Q: Which surface of the target, pyridoxamine 5'-phosphate oxidase from Streptomycetaceae, does this minibinder cover?

Target sequence: MVRSDTPDGDVPDVWPADSRGAEDCTREQSLELLRQTVIGRLIHTDDAMPAVTPSCFTLDSLGEVVVPVPATWRADLMDGEVVGFQTDRFDEQTLQGWTVLIVGRSRLVTDPVKIAGLRHRGPLHWGHRPTSGYLSIHPELVTGQRFGS

Starting binder sequence: MSKKKRKKILEGLSPNFEEVLMLMLAMLFPDPKVQQKIVDQVYKKLEKEAKKNKSGTVSAKEAKNILVDVFKEHGGEHAKKIAKQILKILS

Predicted complex (target, then binder):
């Protein structure tokens, strides 16, 4: 039996990455933060490898995260897959800010009325590239954190 | 761990186990060095668990428990909570 000089049993429950000053947001707070941004990152797999793809998005009236799918992708292969969508805002000088992660199943948008609306008023496209469609992500898990508040 | 050993362990698991693991890592641990540490630790624990089982494989429940435990070890209760919820969504 090895004696220890460390204090008895009082190790703080902190993340290995420094999370001091981090505060959890409610679902409602997280969704409100999400509405303040128009760019995030789709977190998915591509040929069994992790992929993080910057993407514009909108949050529709049903609370779904809607992203355009680049024309080079097989949008049909993403239908029904669990994906993540992450957005954030940080001040580069103070490192104060927030992050929001959405996790849920994606569905290919097939309603022609919704597609027509998305082509006119939906998420922006980088580089004016044509889209092969839209994915709607149901926010099954919503988490948010504020840092340095 | 060799590529062949990973394939044997995976034969007893969901065919998308590696995709799920990579998705969870991308969501929770952006640092590639931390990702690699987690991957190594997950497969080491899967191998150890497989050796305890006569089948030489790991059950889905055992694998989920290992994922949750390793994610908690590296990211605390926050990572544990998210890992459990992602795995529930996939079930």

A: The site consists almost entirely of beta strands, mixing nonpolar side chains such as isoleucine, valine and leucine with polar and charged ones. All structures and binding effects here are computed, and would need experiments to confirm them.

Q: The starting binder is the incumbent, the best design so far, on which each mutant is built. What does E77K do?

A: The binder's Glu77, in helix 5, has no assignable contacts, because the starting design cannot be placed reliably on the target. The change is predicted to be harmless but no help. Placement stays uncertain with lysine, and the incumbent stands.

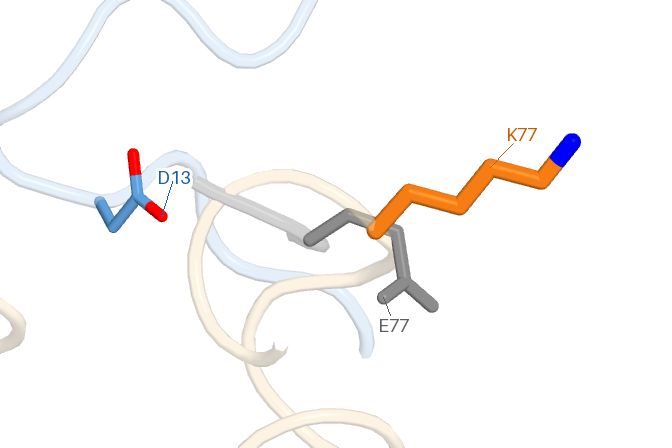
E77K near target Asp13, with the old side chain gray, the new one orange and target residues blue. The close-ups each come from a single predicted structure, whose polar contacts are dashed; a bond that most other predictions lack is treated as absent in the text.

Q: And H78R, next door?

A: His78 likewise has no dependable partner. This mutant is predicted to bind far more tightly and becomes the incumbent. Arg78 forms a salt bridge with target Asp24, hydrogen bonds to Thr143 and Gln145, and lies against Gln145. Arginine is longer than histidine and reliably positive, which probably lets it tie these polar groups together and anchor the binder.

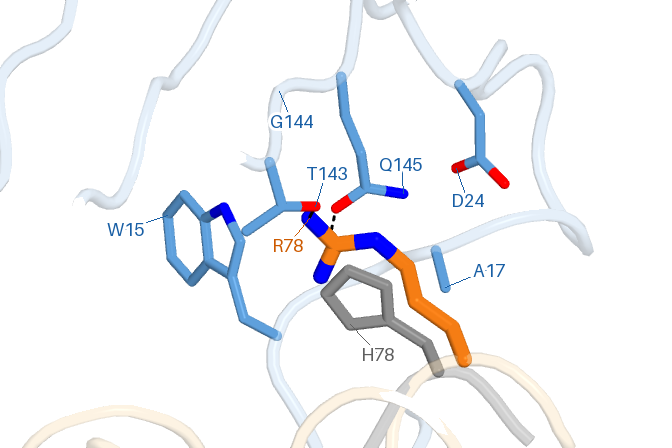
H78R with target residues including Asp24, Thr143 and Gln145.

Q: What about E19Q, in helix 2?

A: Glu19 rests against target Thr45 and hydrogen bonds to it. The change is predicted to be very harmful. Gln19 holds no lasting contact, and the salt bridge from binder Arg78 to target Asp24 also disappears. The two side chains are similar in size, so the charged carboxylate may matter as the stronger hydrogen bond acceptor.

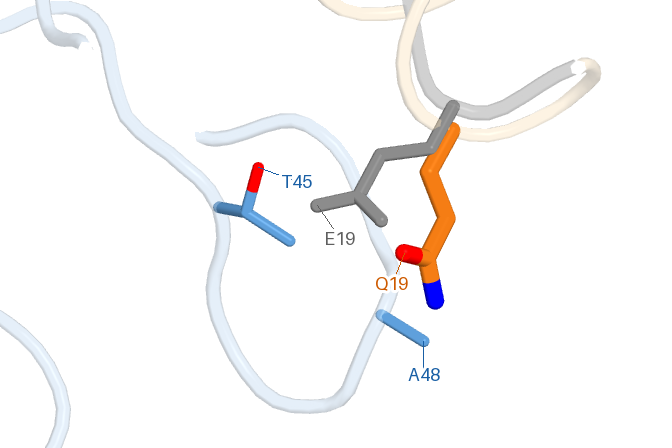
E19Q beside target Thr45 and Ala48.

Q: How does M27R+L28W fare?

A: Both sit in helix 2, where Met27 nestles against target Ile43, Val83 and Val103, and Leu28 grazes Leu101. The pair is predicted to destabilize the complex severely, leaving no trustworthy placement. A charge on that greasy patch could be costly, as could tryptophan's bulk, but their effects cannot be separated.

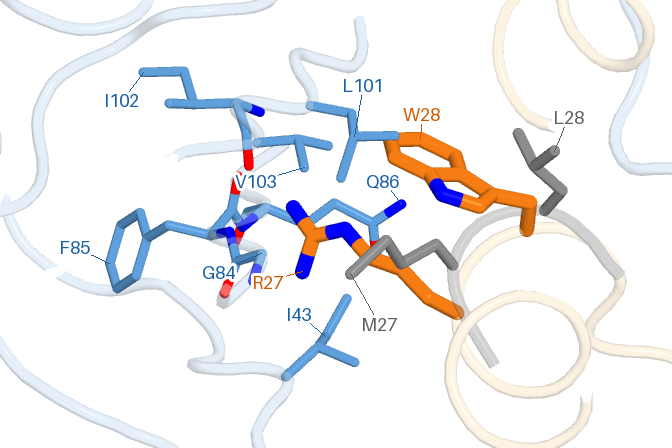
M27R+L28W laid onto the incumbent's pose, near target Ile43, Leu101 and Val103.

Q: What happens with N16Q?

A: Asn16 is a loop residue with no regular target partner. The mutant performs about the same in silico and is not kept. Gln16 finds no partner either. Elsewhere, binder Ile89 gains contact with target Val103 and Arg78 loses its salt bridge, so losing that bridge is not always costly.

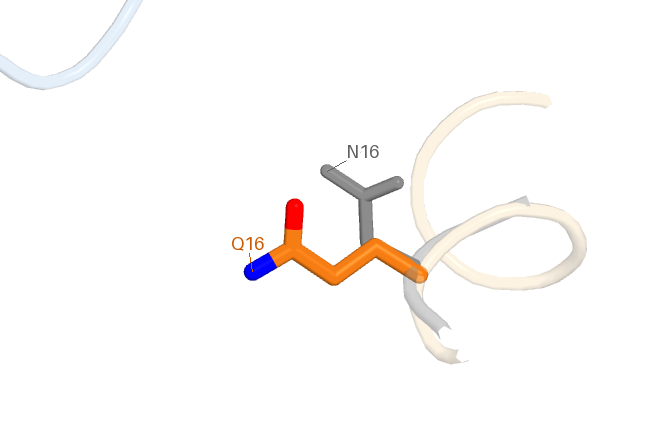
N16Q, with no target residue close enough to draw.

Q: And F29M, in the loop after helix 2?

A: Phe29 makes no persistent contact with the target. The mutant is predicted to bind much more weakly. Met29 makes none either, so contacts do not explain the loss; the ring may support the binder's own fold.

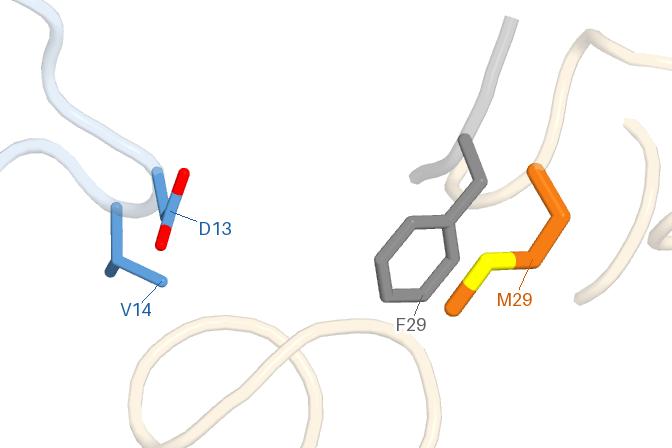
F29M near target Asp13 and Val14.

Q: What does V39L do?

A: Val39, in helix 3, does not engage the target. The mutant underperforms in silico. Leu39 stays off the interface too, although binder Ile89 picks up target Val103. Perhaps the larger side chain disturbs how the binder's helices fit together.

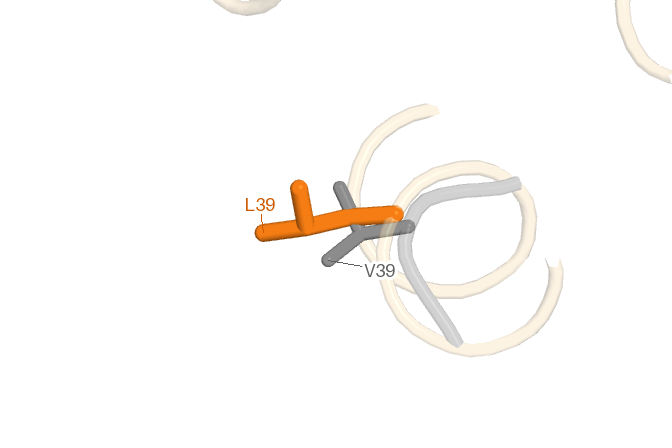
V39L, with no target residue within drawing range.

Q: What about M27P?

A: It replaces the methionine that covers target Ile43, Val83 and Val103. Proline is predicted to be highly harmful, and the binding mode becomes uncertain. It lacks methionine's reach and the backbone NH that a helix uses for hydrogen bonding, so both the contact and the helix probably suffer.

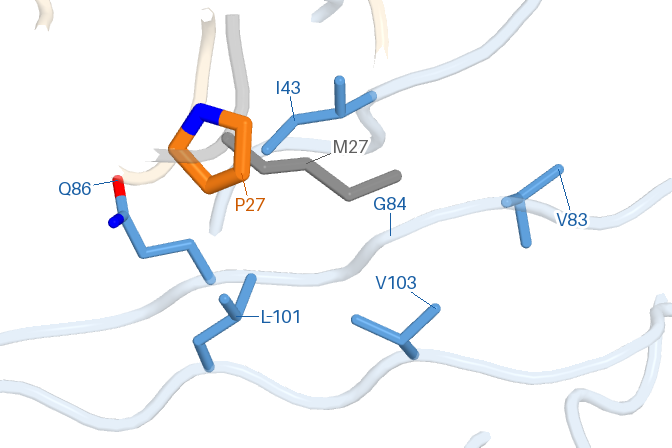
M27P laid onto the incumbent's pose, facing target Ile43, Val83 and Val103.

Q: How about L28F?

A: Leu28 only brushes target Leu101. With phenylalanine, the binder is predicted to bind more weakly. Phe28 keeps no consistent contact. Binder Leu23 and Ala26 gain contacts with target Val82 and Pro50 respectively, but binder Glu19 comes close to target Glu81. The ring may nudge the helix, bringing those negative charges together.

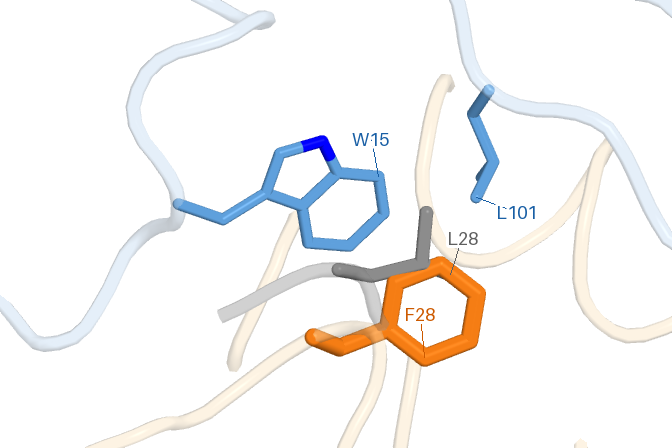
L28F near target Trp15 and Leu101.

Q: And L28D at the same position?

A: This swaps leucine's light contact with target Leu101 for a short, acidic side chain. It is predicted to destabilize the complex greatly, and no reliable arrangement emerges. Aspartate is a poor helix former and costly to shield from water. Together with the phenylalanine result, this suggests that both leucine's shape and its nonpolar character matter.

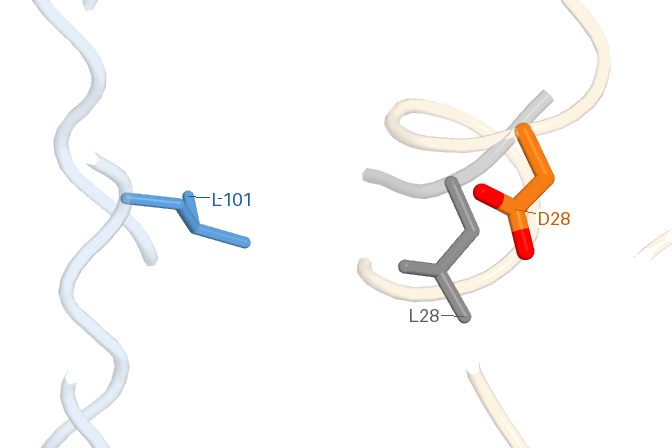
L28D beside target Leu101.

Q: What comes of L28R+V34E?

A: Leu28 skims target Leu101, while Val34, in helix 3, has no stable target contact. The mutant underperforms badly in silico and cannot be positioned with confidence. Trouble from a charge at position 28 would fit the aspartate result, but Glu34 could also contribute.

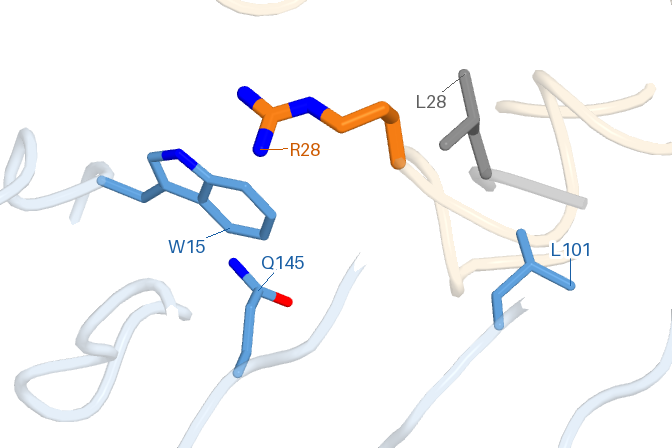
L28R near target Trp15, Leu101 and Gln145.

Q: What about I89E, toward the end of helix 5?

A: Ile89 leans on target Val82 and Glu140, and its backbone hydrogen bonds to Arg105. The mutant is predicted to bind far more weakly, with no convincing docked position. Glutamate likely gives up the nonpolar contact with Val82 and repels Glu140, despite the positive Arg105 nearby.

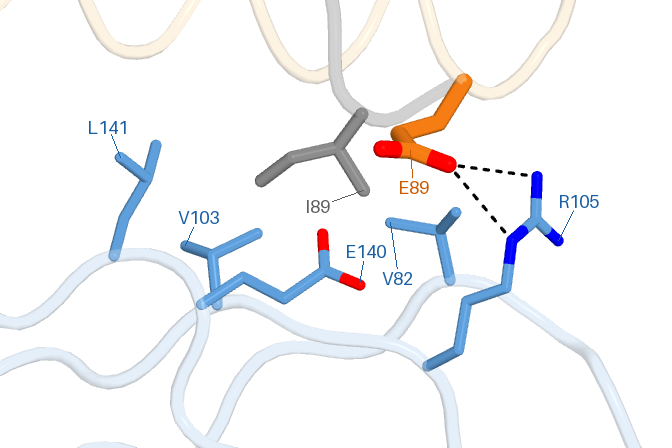
I89E among target Val82, Val103, Arg105, Glu140 and Leu141.

Q: What does G75M do, in helix 4?

A: Gly75 has no sustained contact with the target. Methionine is predicted to be very harmful, and the binder's placement becomes unclear. No lost contact at this position accounts for that. Glycine may allow a tight fit or backbone turn just before the segment carrying Arg78.

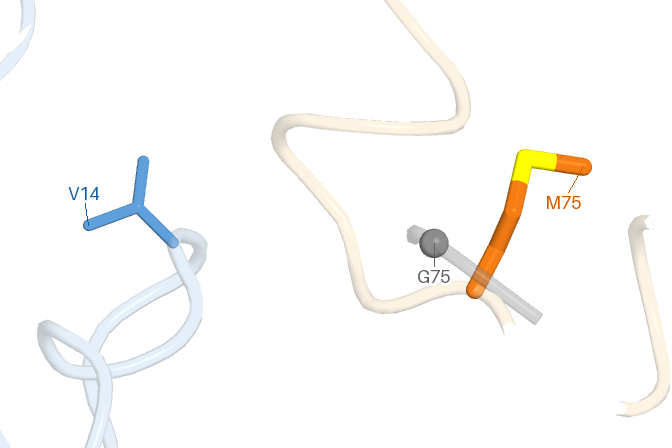
G75M near target Val14.

Q: And F29Y+S91A?

A: Phe29 lacks a regular target partner, and the binder's terminal Ser91 just grazes target Arg105. The combination is predicted to destabilize the complex substantially. Tyr29 still lacks a partner and Ala91 still grazes Arg105, but the binder shifts and its Ile89 meets target Val103. Position 29 is a plausible culprit given F29M, though neither change is isolated.

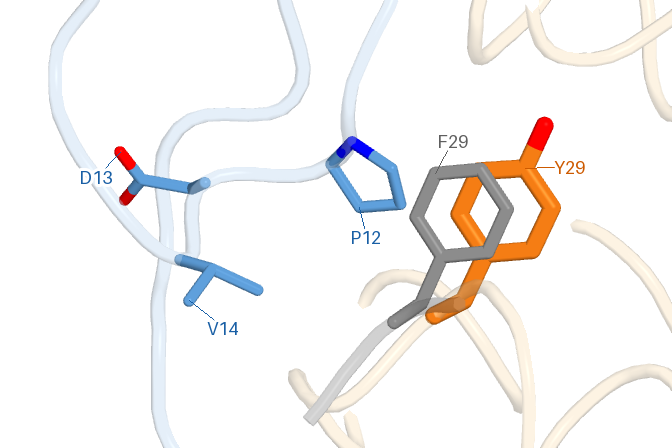
F29Y near target Pro12, Asp13 and Val14.

Q: How does R78Y fare?

A: Arg78 pairs with target Asp24 and hydrogen bonds to Thr143 and Gln145. The mutant heavily underperforms in silico, losing any well-defined placement. Tyrosine, like the original histidine, offers a polar ring, which apparently cannot replace arginine's flexible reach, charge and multiple hydrogen bond donors.

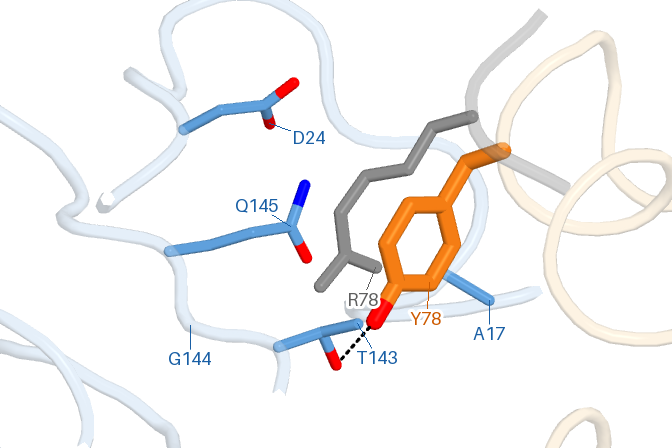
R78Y with target residues including Asp24, Thr143 and Gln145.

Q: What about M27P+K37E?

A: Met27 lies on target Ile43, Val83 and Val103, whereas Lys37, in helix 3, has no lasting target contact. Much weaker binding is predicted, with no dependable model of the complex. M27P alone does comparable damage, so this says little about Glu37.

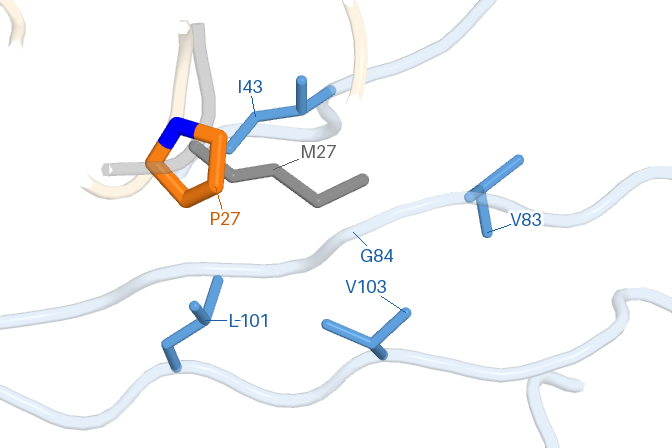
M27P laid onto the incumbent's pose, near target Ile43, Val83 and Val103.

Q: What happens with L13A?

A: Leu13, in a loop, does not engage the target. The change is predicted to be helpful, and this mutant becomes the incumbent. Ala13 makes no steady contact either. Binder Ile89 gains target Val103, but that also happens in neutral and weaker mutants, so it is a poor explanation. The benefit may come indirectly through the loop's shape.

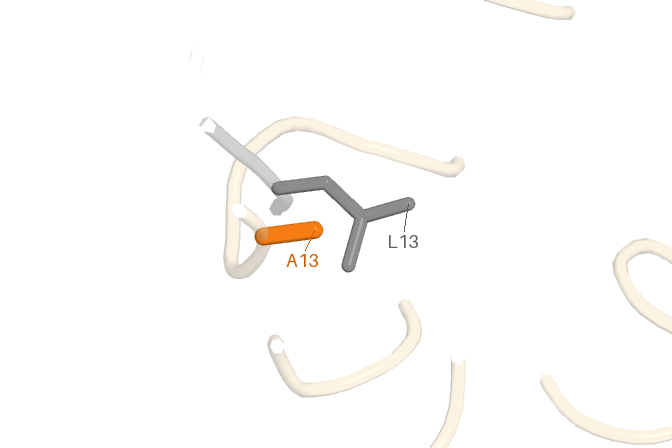
L13A, with no target residue near enough to show.

Q: And M22F+S91Q?

A: Met22, in helix 2, sits against target Pro50, and Ser91 lightly touches Arg105. The mutant outperforms the incumbent in silico and replaces it. Phe22 and Gln91 keep those same partners, while binder Ile89 lets go of target Val103. Aromatic rings often stack well on proline, which could explain the gain, but neither change can be credited alone.

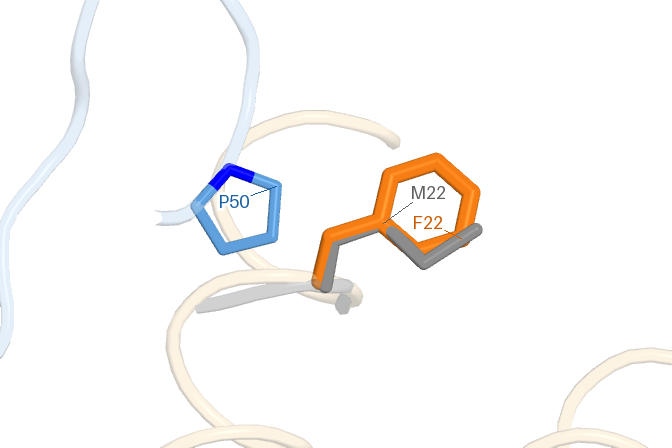
M22F against target Pro50.

Q: Which design comes out best overall?

A: That one, carrying L13A+M22F+H78R+S91Q. It is predicted to bind far more tightly than the start, with a confidently modelled interface.

Final binder sequence: MSKKKRKKILEGASPNFEEVLFLMLAMLFPDPKVQQKIVDQVYKKLEKEAKKNKSGTVSAKEAKNILVDVFKEHGGERAKKIAKQILKILQ

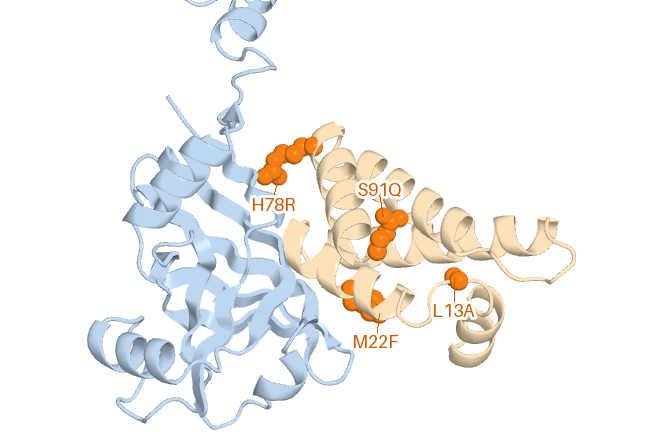
The whole final complex, with the target pale blue, the binder pale orange and side chains that differ from the start as orange spheres.

Q: So what does this target want from a binder?

A: The predictions favor two helices that cover its nonpolar strand surface, with a polar anchor alongside. On binder helix 5, that anchor is Arg78, reaching target Asp24, Thr143 and Gln145. Further along, Ile82 meets target Thr143, Gln85 meets Leu141, Ile86 meets Val103, and Ile89 and Leu90 meet Val82. Ile89 also contacts target Glu140 and, through its backbone, Arg105.

On helix 2, they favor nonpolar side chains: Phe22 on target Pro50, Leu23 on Ile43 and His44, and Met27 across Ile43, Val83 and Val103. Of these interface positions, only 22, 27, 78 and 89 are probed by changes.

They also favor alanine at binder position 13 and keeping Glu19, Leu28, Phe29, Val39 and Gly75, even though most of these make little target contact. They argue against proline at 27, acidic side chains at 28 or 89, phenylalanine at 28, and histidine or tyrosine in place of Arg78.